User: The target is a STAS/SEC14 domain-containing protein from Zunongwangia, with this sequence: MRLSDSKYIDQVIEIIDYDFGIYYFLDDIIVSEMHEGITFNWACAEKVIADAKRILGEDCRPHYISNRIHEYYTVSQDWLKFFNNRYFLKSFSVITSHPSGMMNLIFERMFYRRKIFQVASIHEAFQHIKELQQEKTN

The starting design is a 68-residue minibinder: SKEKDILREKLKDGFRDLKDFHDKFPEEKKLAKKIKKSLLELARAVFPDDKEYNDLVKEVDEMGLLIN

Predicted structure:
């Protein structure tokens, strides 16, 4: 299920269809849907970061949802570059029931310094973020 | 080193995730073997010394995490 087919499409500020994937920018939330067969690396990430700063603010620290509809590959060690550049995500959630999406998750967990949450659906991803937001206000 | 100890534990967690993958998707034998190969290649990159590498692989195997 794509984000555009969900009720959450109404919250989207901007959609960018990169060569490597579709990105949905919401208030304090980014959702990605990678294209089939691409390799996501730091060069891809730099383009998204630049656009996130433009859309969400220079110092944005969004929640991130990776909606893994298609098989694709990541250069998972490039997460180290993310941290070395002092970028920050409030949370990182992965929607996958496909074996390839779980393969990426295995390697990403090795390089990402914080927790990566696996959720079963778009709705669960947004509910998880809502819970995290409520915990911070308490 | 402290860095190598952290990476060693992360590699062990990777093999635990591989076992869970293999159990969850038993029909994906080719993909499970590809993940195994990639984890072993990463382990070799982290531990180029034969003794350190072989000790890790032996430990992973003794834990039942080195799928066939």
């Amino acid at each position: 299920m794509r984000l555009s087919d969900s009720k959450y499409i109404d919250q989207v500020i901007e959609i960018i269809d990169y060569d490597f994937g579709i990105y949905y920018f919401l208030d304090d939330i980014i959702v990605s849907e990678m294209h089939e067969g691409i390799t996501f690396n730091w060069a891809c990430a730099e383009k998204v970061i630049a656009d996130a700063k433009r859309i969400l603010g220079e110092d944005c620290r969004p929640h991130y949802i990776s909606n893994r509809i298609h098989e694709y590959y990541t250069v998972s060690q490039d997460w180290l570059k993310f941290f070395n550049n002092r970028y920050f995500l409030k949370s990182f959630s992965v929607i996958t029931s496909h074996p390839s999406g779980m393969m990426n998750l295995i390697f990403e967990r090795m390089f990402y310094r914080r927790k990566i949450f696996q959720v079963a659906s778009i709705h669960e991803a947004f509910q998880h973020i809502k819970e995290l937001q409520q915990e911070k206000t308490n | 080193s402290k860095e190598k100890d952290i990476l060693r534990e992360k590699l062990k967690d990777g093999f635990r995730d591989l076992k869970d993958f293999h159990d969850k998707f038993p029909e994906e034998k080719k993909l499970a073997k590809k993940i195994k190969k990639s984890l072993l290649e990463l382990a070799r990159a982290v531990f180029p010394d034969d003794k350190e590498y072989n000790d890790l692989v032996k430990e992973v195997d003794e834990m039942g995490l080195l799928i066939n």

What is the site like?

Advisor: It centres on a largely helical, hydrophobic stretch of the target, from Pro99 to Phe111, with loop residues such as Glu71, His98 and Tyr112 nearby. The structures and binding outcomes here are all predictions, unsupported by any affinity measurement.

User: What does F25V do, in the loop after the binder's first helix?

Advisor: It is predicted to weaken binding. Valine offers less hydrophobic surface than phenylalanine, but neither this variant nor the start docks convincingly, so contacts cannot explain the result. The start remains the current lead.

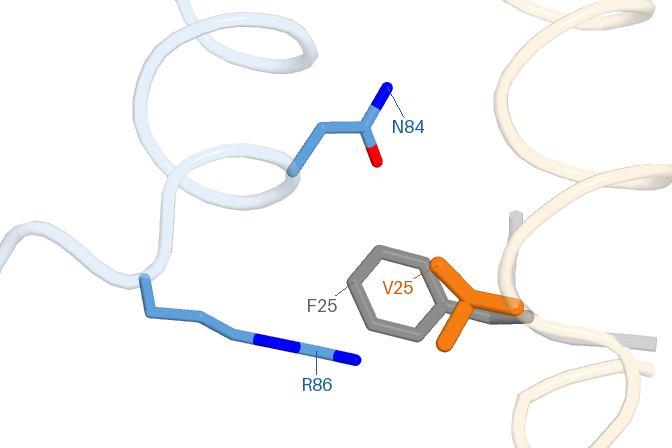
F25V near target Asn84 and Arg86, with the old binder laid onto the new pose; close-ups show the old side chain gray, the new one orange and target residues blue. These views use one predicted model apiece and draw its polar contacts as dashes; the text follows the consensus of the predictions, so the two can differ.

User: And F25H, at the same position?

Advisor: It is predicted to be harmless, with no gain, and is not kept. Histidine retains a flat ring, which may be why it fares differently from valine, though the binder's placement is still uncertain.

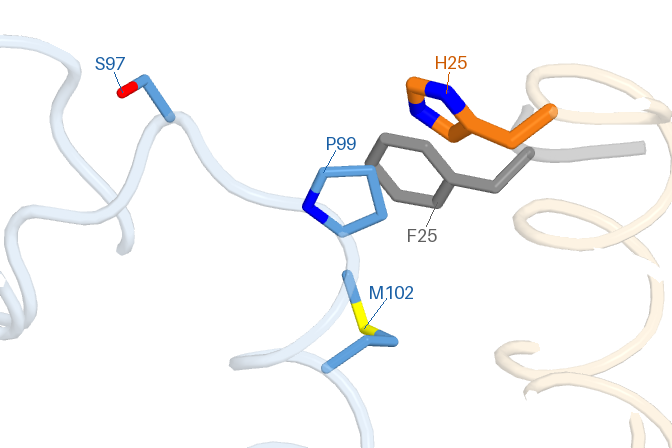
F25H with target Ser97, Pro99 and Met102.

User: What about L31Q, in the second helix?

Advisor: Predicted binding is about unchanged. Exchanging a hydrophobic side chain for a polar amide yields no reliable docking, and Leu31 stays.

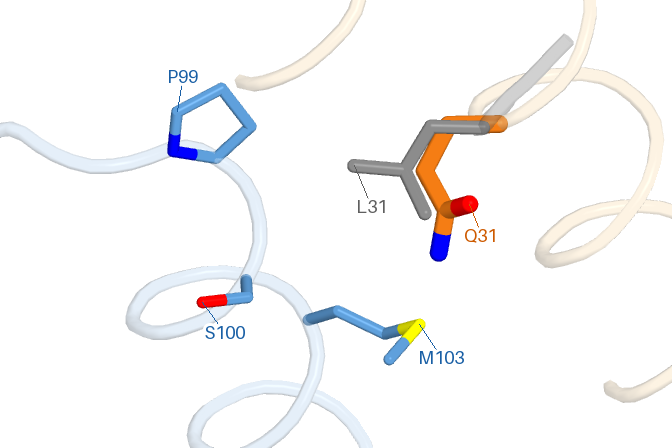
L31Q beside target Pro99, Ser100 and Met103.

User: How does K10L/L31I fare, with a substitution in each of those helices?

Advisor: The pair is predicted to be tolerated, without benefit. It removes a positive charge and rearranges a hydrophobic branch, but the interface remains undefined, and neither substitution is carried forward.

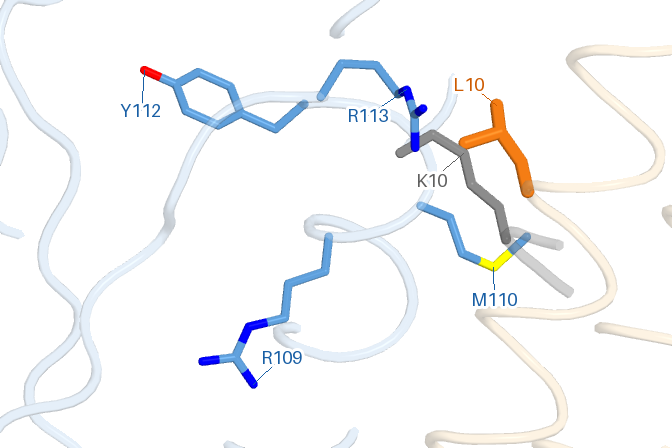
K10L with target Arg109, Met110, Tyr112 and Arg113.

User: What happens with D20E, in the first helix?

Advisor: This variant is predicted to bind better and becomes the current lead. The binder now takes a credible position on the target. Its Glu20 keeps aspartate's charge and reaches one carbon farther, yet has no consistent partner on the target, so direct contacts do not explain the gain.

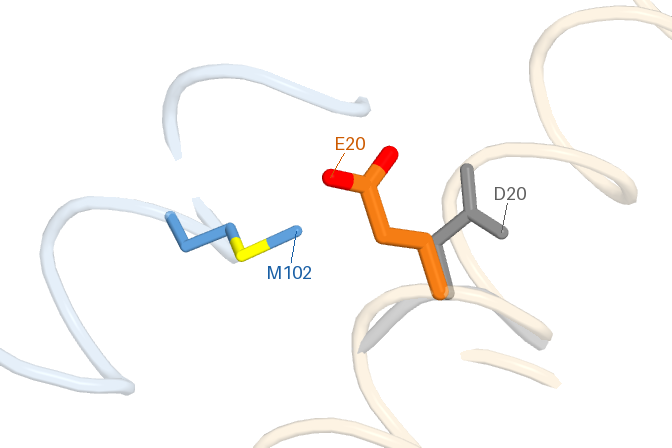
D20E near target Met102.

User: On that background, what does D17M/L42V do?

Advisor: It is predicted to be very damaging. In the current lead, Asp17 of the first helix lies against target Ile106 and forms a salt bridge with Arg109, while Leu42 of the second rests on target Met110. The variant no longer docks reliably. Losing the charge, shortening the leucine, or both could be responsible.

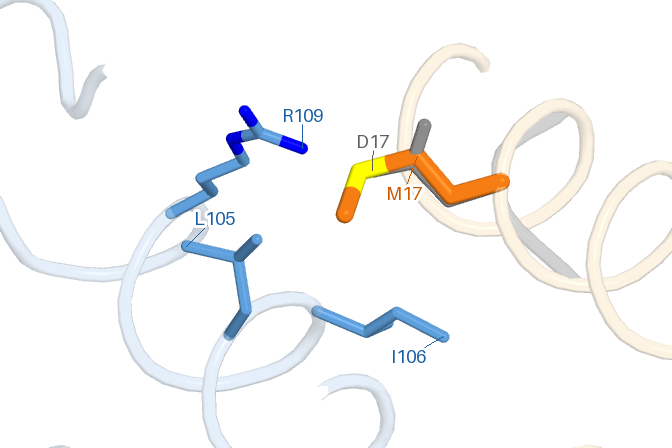
D17M with target Leu105, Ile106 and Arg109, the variant laid onto the earlier design's pose.

User: And L31Y, in the second helix?

Advisor: It is predicted to bind worse than the current lead. The binder's Leu31 makes a hydrophobic contact with target Met103, whereas with tyrosine the placement becomes uncertain. The larger ring may be hard to accommodate in this sequence.

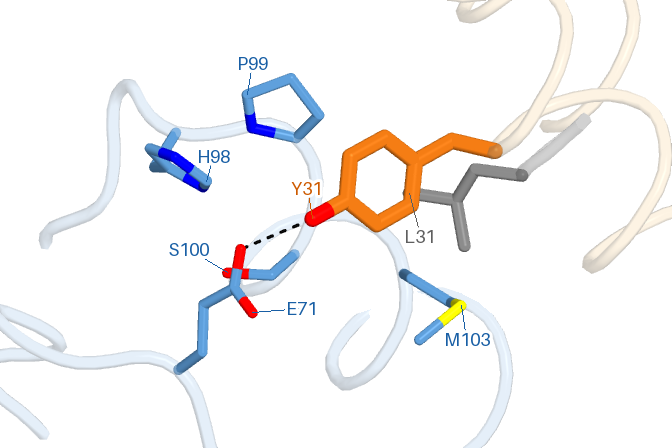
L31Y among target Glu71, His98, Pro99, Ser100 and Met103.

User: What about L18I, in the first helix?

Advisor: It is predicted to weaken binding sharply. The binder's Leu18 only grazes target Ile106, too little to explain why the variant loses its defined position. Isoleucine branches nearer the backbone and might disturb the binder's own helix or core.

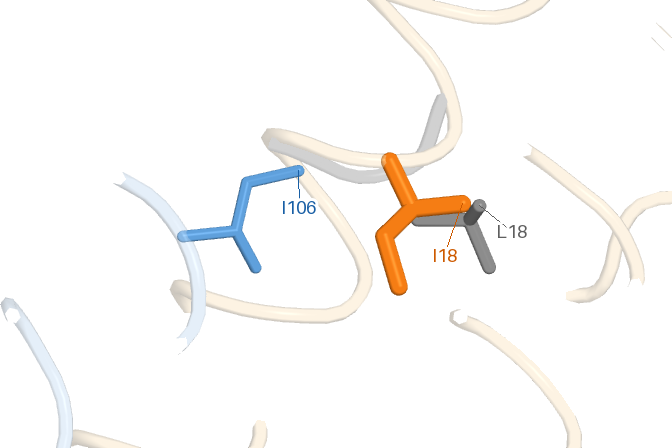
L18I near target Ile106, the variant laid onto the earlier design's pose.

User: How does D17W fare?

Advisor: It is predicted to be very harmful. Tryptophan could in principle cover target Ile106, which Asp17 touches, but it cannot replace the salt bridge to target Arg109. No dependable complex emerges, plausibly because of the missing charge, the added bulk or both.

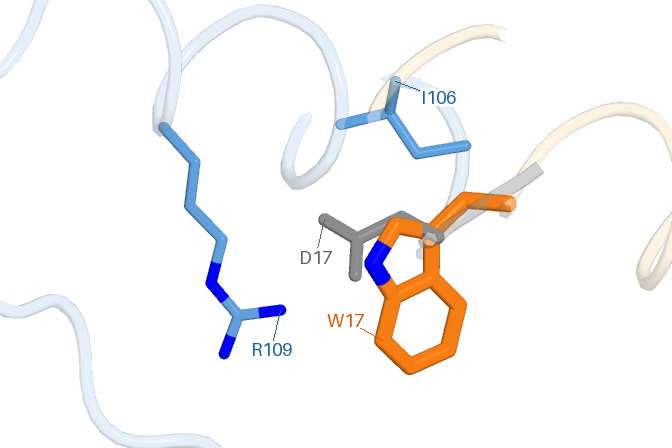
D17W with target Ile106 and Arg109.

User: And two methionines, D17M/F25M?

Advisor: This variant is predicted to bind far worse. It gives up both the charge pairing with target Arg109 and the Phe25 ring that sits against target Pro99 and Met102. Neither methionine has contacts that can be trusted, and the two effects cannot be separated.

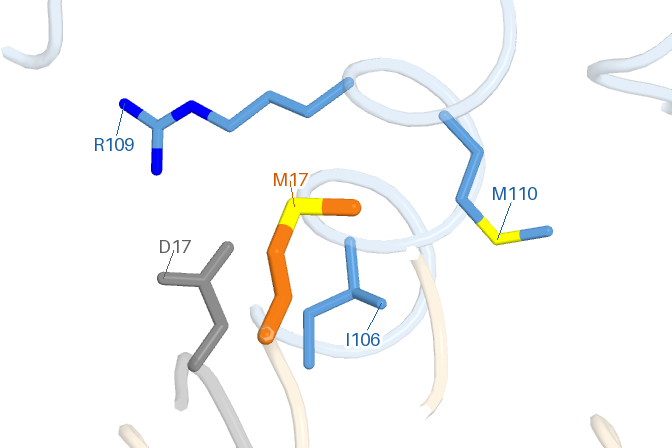
D17M with target Ile106, Arg109 and Met110.

User: What does S38Y do, in the second helix?

Advisor: It is predicted to strengthen binding greatly, and joins D20E in the current lead. Serine and tyrosine both touch target Phe107, but an aromatic ring probably offers it a broader, better matched surface. Elsewhere, the binder's Lys10 gains contact with target Met110, and its Phe21 with target Ile106, suggesting a closer overall fit.

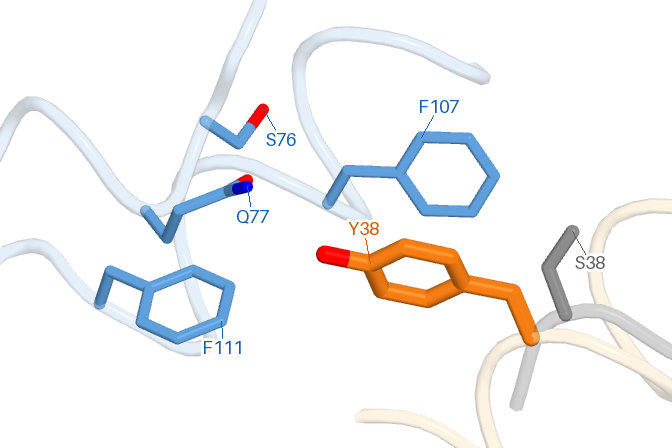
S38Y with target Ser76, Gln77, Phe107 and Phe111.

User: What about G14R, in the first helix?

Advisor: It is predicted to be harmful. Gly14 just brushes target Ile106 and Met110. Arginine presses against both and against target Arg109, bringing like charges together. The binder's Lys10 trades hydrogen bonds to the target backbone at Arg109 and Tyr112 for one at Met110. Its Lys24 gains contact with target Met102, but its Phe21 loses target Ile106. Repulsion and crowding probably outweigh the added contacts, and glycine stays.

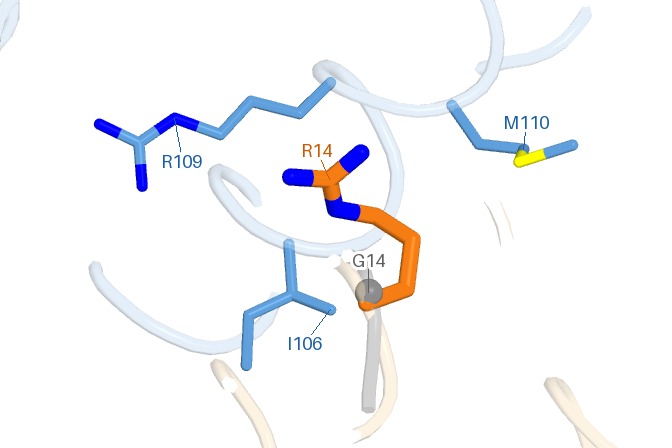
G14R beside target Ile106, Arg109 and Met110.

User: And K24G, at the end of that helix?

Advisor: Binding is predicted to be much weaker. Lys24 makes only glancing contact with target Met102 and Gln118, which hardly accounts for the variant's unresolved docking. Flexible glycine may loosen the helix end and the adjoining loop.

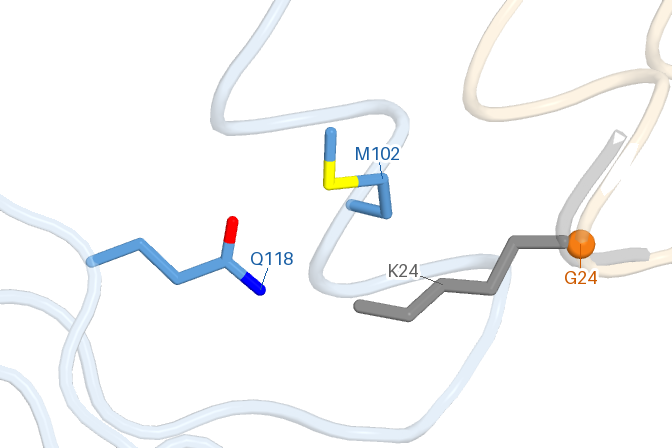
K24G near target Met102 and Gln118.

User: What happens with F25N, in the loop?

Advisor: It is predicted to be highly damaging. In the current lead, Phe25 nestles against target His98, Pro99 and Met102; with asparagine, the binder cannot be placed reliably. A small polar amide is probably a poor substitute for a ring on this patch.

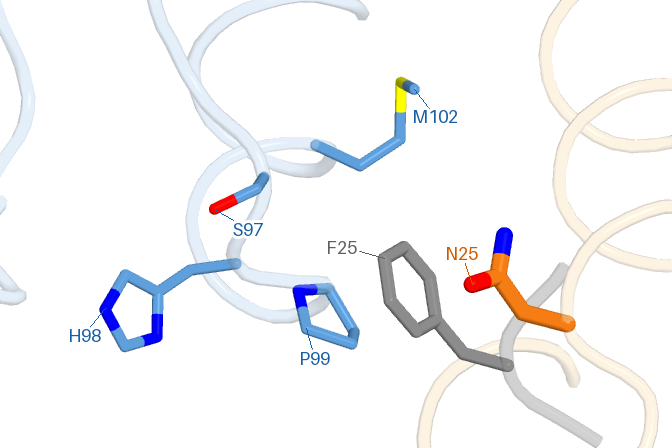
F25N with target Ser97, His98, Pro99 and Met102.

User: How does L11F/L31Y fare, across the first and second helices?

Advisor: The pair is predicted to be advantageous, and both substitutions enter the current lead. Leu11 scarcely reaches target Met110, whereas Phe11 lies against it. Tyr31 keeps leucine's contacts with target Pro99 and Met103, adds Ser100 and hydrogen-bonds to Glu71. The binder's Lys34 also settles against target Met103.

L31Y alone is predicted to weaken an earlier lead, so Phe11 or Tyr38 may help seat Tyr31, or Phe11 may supply the gain itself. No variant distinguishes these possibilities.

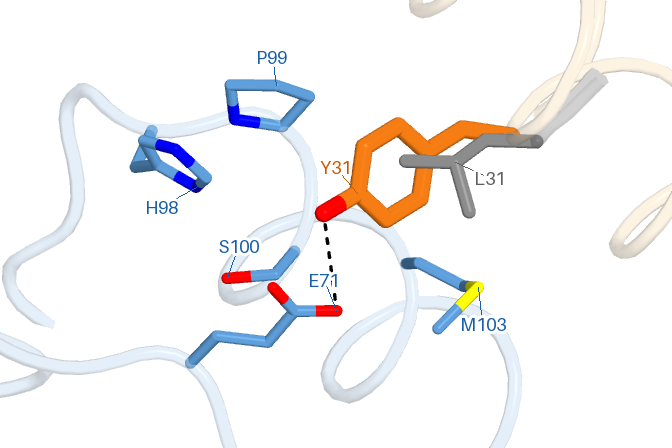
L31Y with target Glu71, His98, Pro99, Ser100 and Met103.

User: What does D17Y do in this setting?

Advisor: It is predicted to bind much worse. The current lead's Asp17 still touches target Ile106 and pairs with Arg109, and tyrosine leaves the docking in doubt. Every replacement tried here is both larger and uncharged, so size may matter alongside charge.

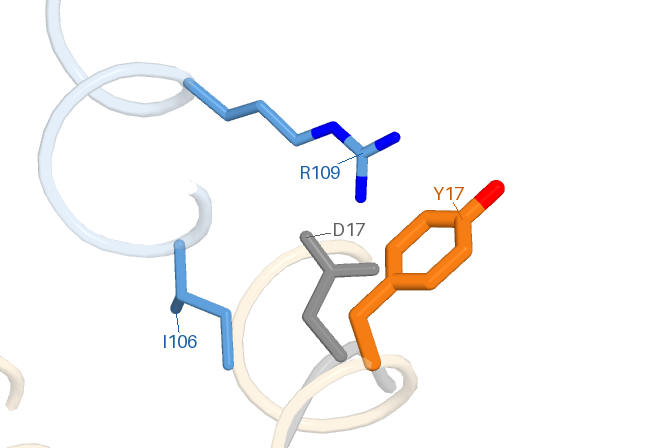
D17Y with target Ile106 and Arg109, the variant laid onto the earlier design's pose.

User: And Y38S, restoring the original serine?

Advisor: It is predicted to weaken binding severely, so Tyr38 stays. Without its ring against target Phe107, the binder has no well-defined position, even with Phe11 and Tyr31 present. This supports an anchoring role for the aromatic contact.

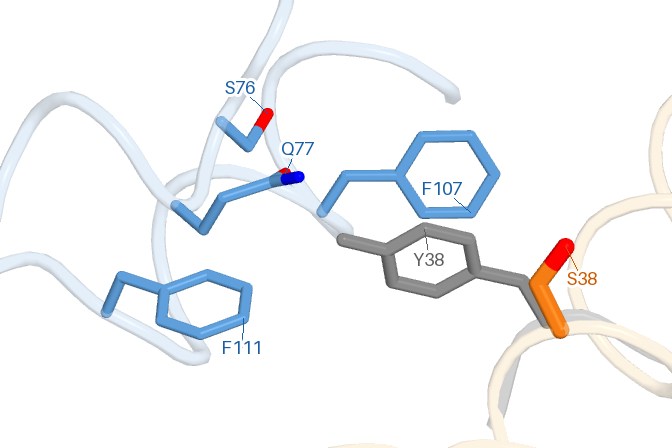
Y38S with target Ser76, Gln77, Phe107 and Phe111, the variant laid onto the earlier design's pose.

User: Which design is best overall?

Advisor: The one carrying L11F/D20E/L31Y/S38Y, which is predicted to bind far better than the start and has a confidently modelled interface. Its sequence is: SKEKDILREKFKDGFRDLKEFHDKFPEEKKYAKKIKKYLLELARAVFPDDKEYNDLVKEVDEMGLLIN

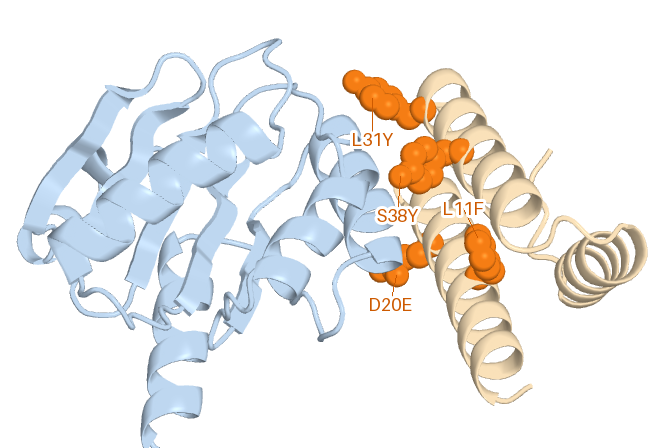
The final complex, with the target pale blue, the binder pale orange and side chains that differ from the start as orange spheres.

User: What does this target want from a binder?

Advisor: The predictions favor two helices and a connecting loop that cover its hydrophobic stretch. On the binder's second helix, they favor an aromatic ring at 38 against target Phe107. Hydrophobic Ile35, Leu39 and Leu42 together extend that coverage over target Met103, Ile106, Met110 and Phe111. The binder's Phe11 and Tyr31 are favored as a pair with Tyr38 present, one meeting target Met110 and the other combining hydrophobic contact with a hydrogen bond to target Glu71.

Over target Pro99 and Met102, the predictions favor a ring at binder position 25, alongside Phe21. Glutamate is preferred to aspartate at 20, and touches target Met102 in the final design. Around target Arg109, they favor a small acidic residue at binder position 17 for the salt bridge, while the binder's Lys10 hydrogen-bonds to the target backbone.

They argue against bulky neutral residues at 17, arginine at 14, and valine or asparagine at 25. They also disfavor isoleucine at 18 and glycine at 24, positions that hardly touch the target but may hold the binder in shape.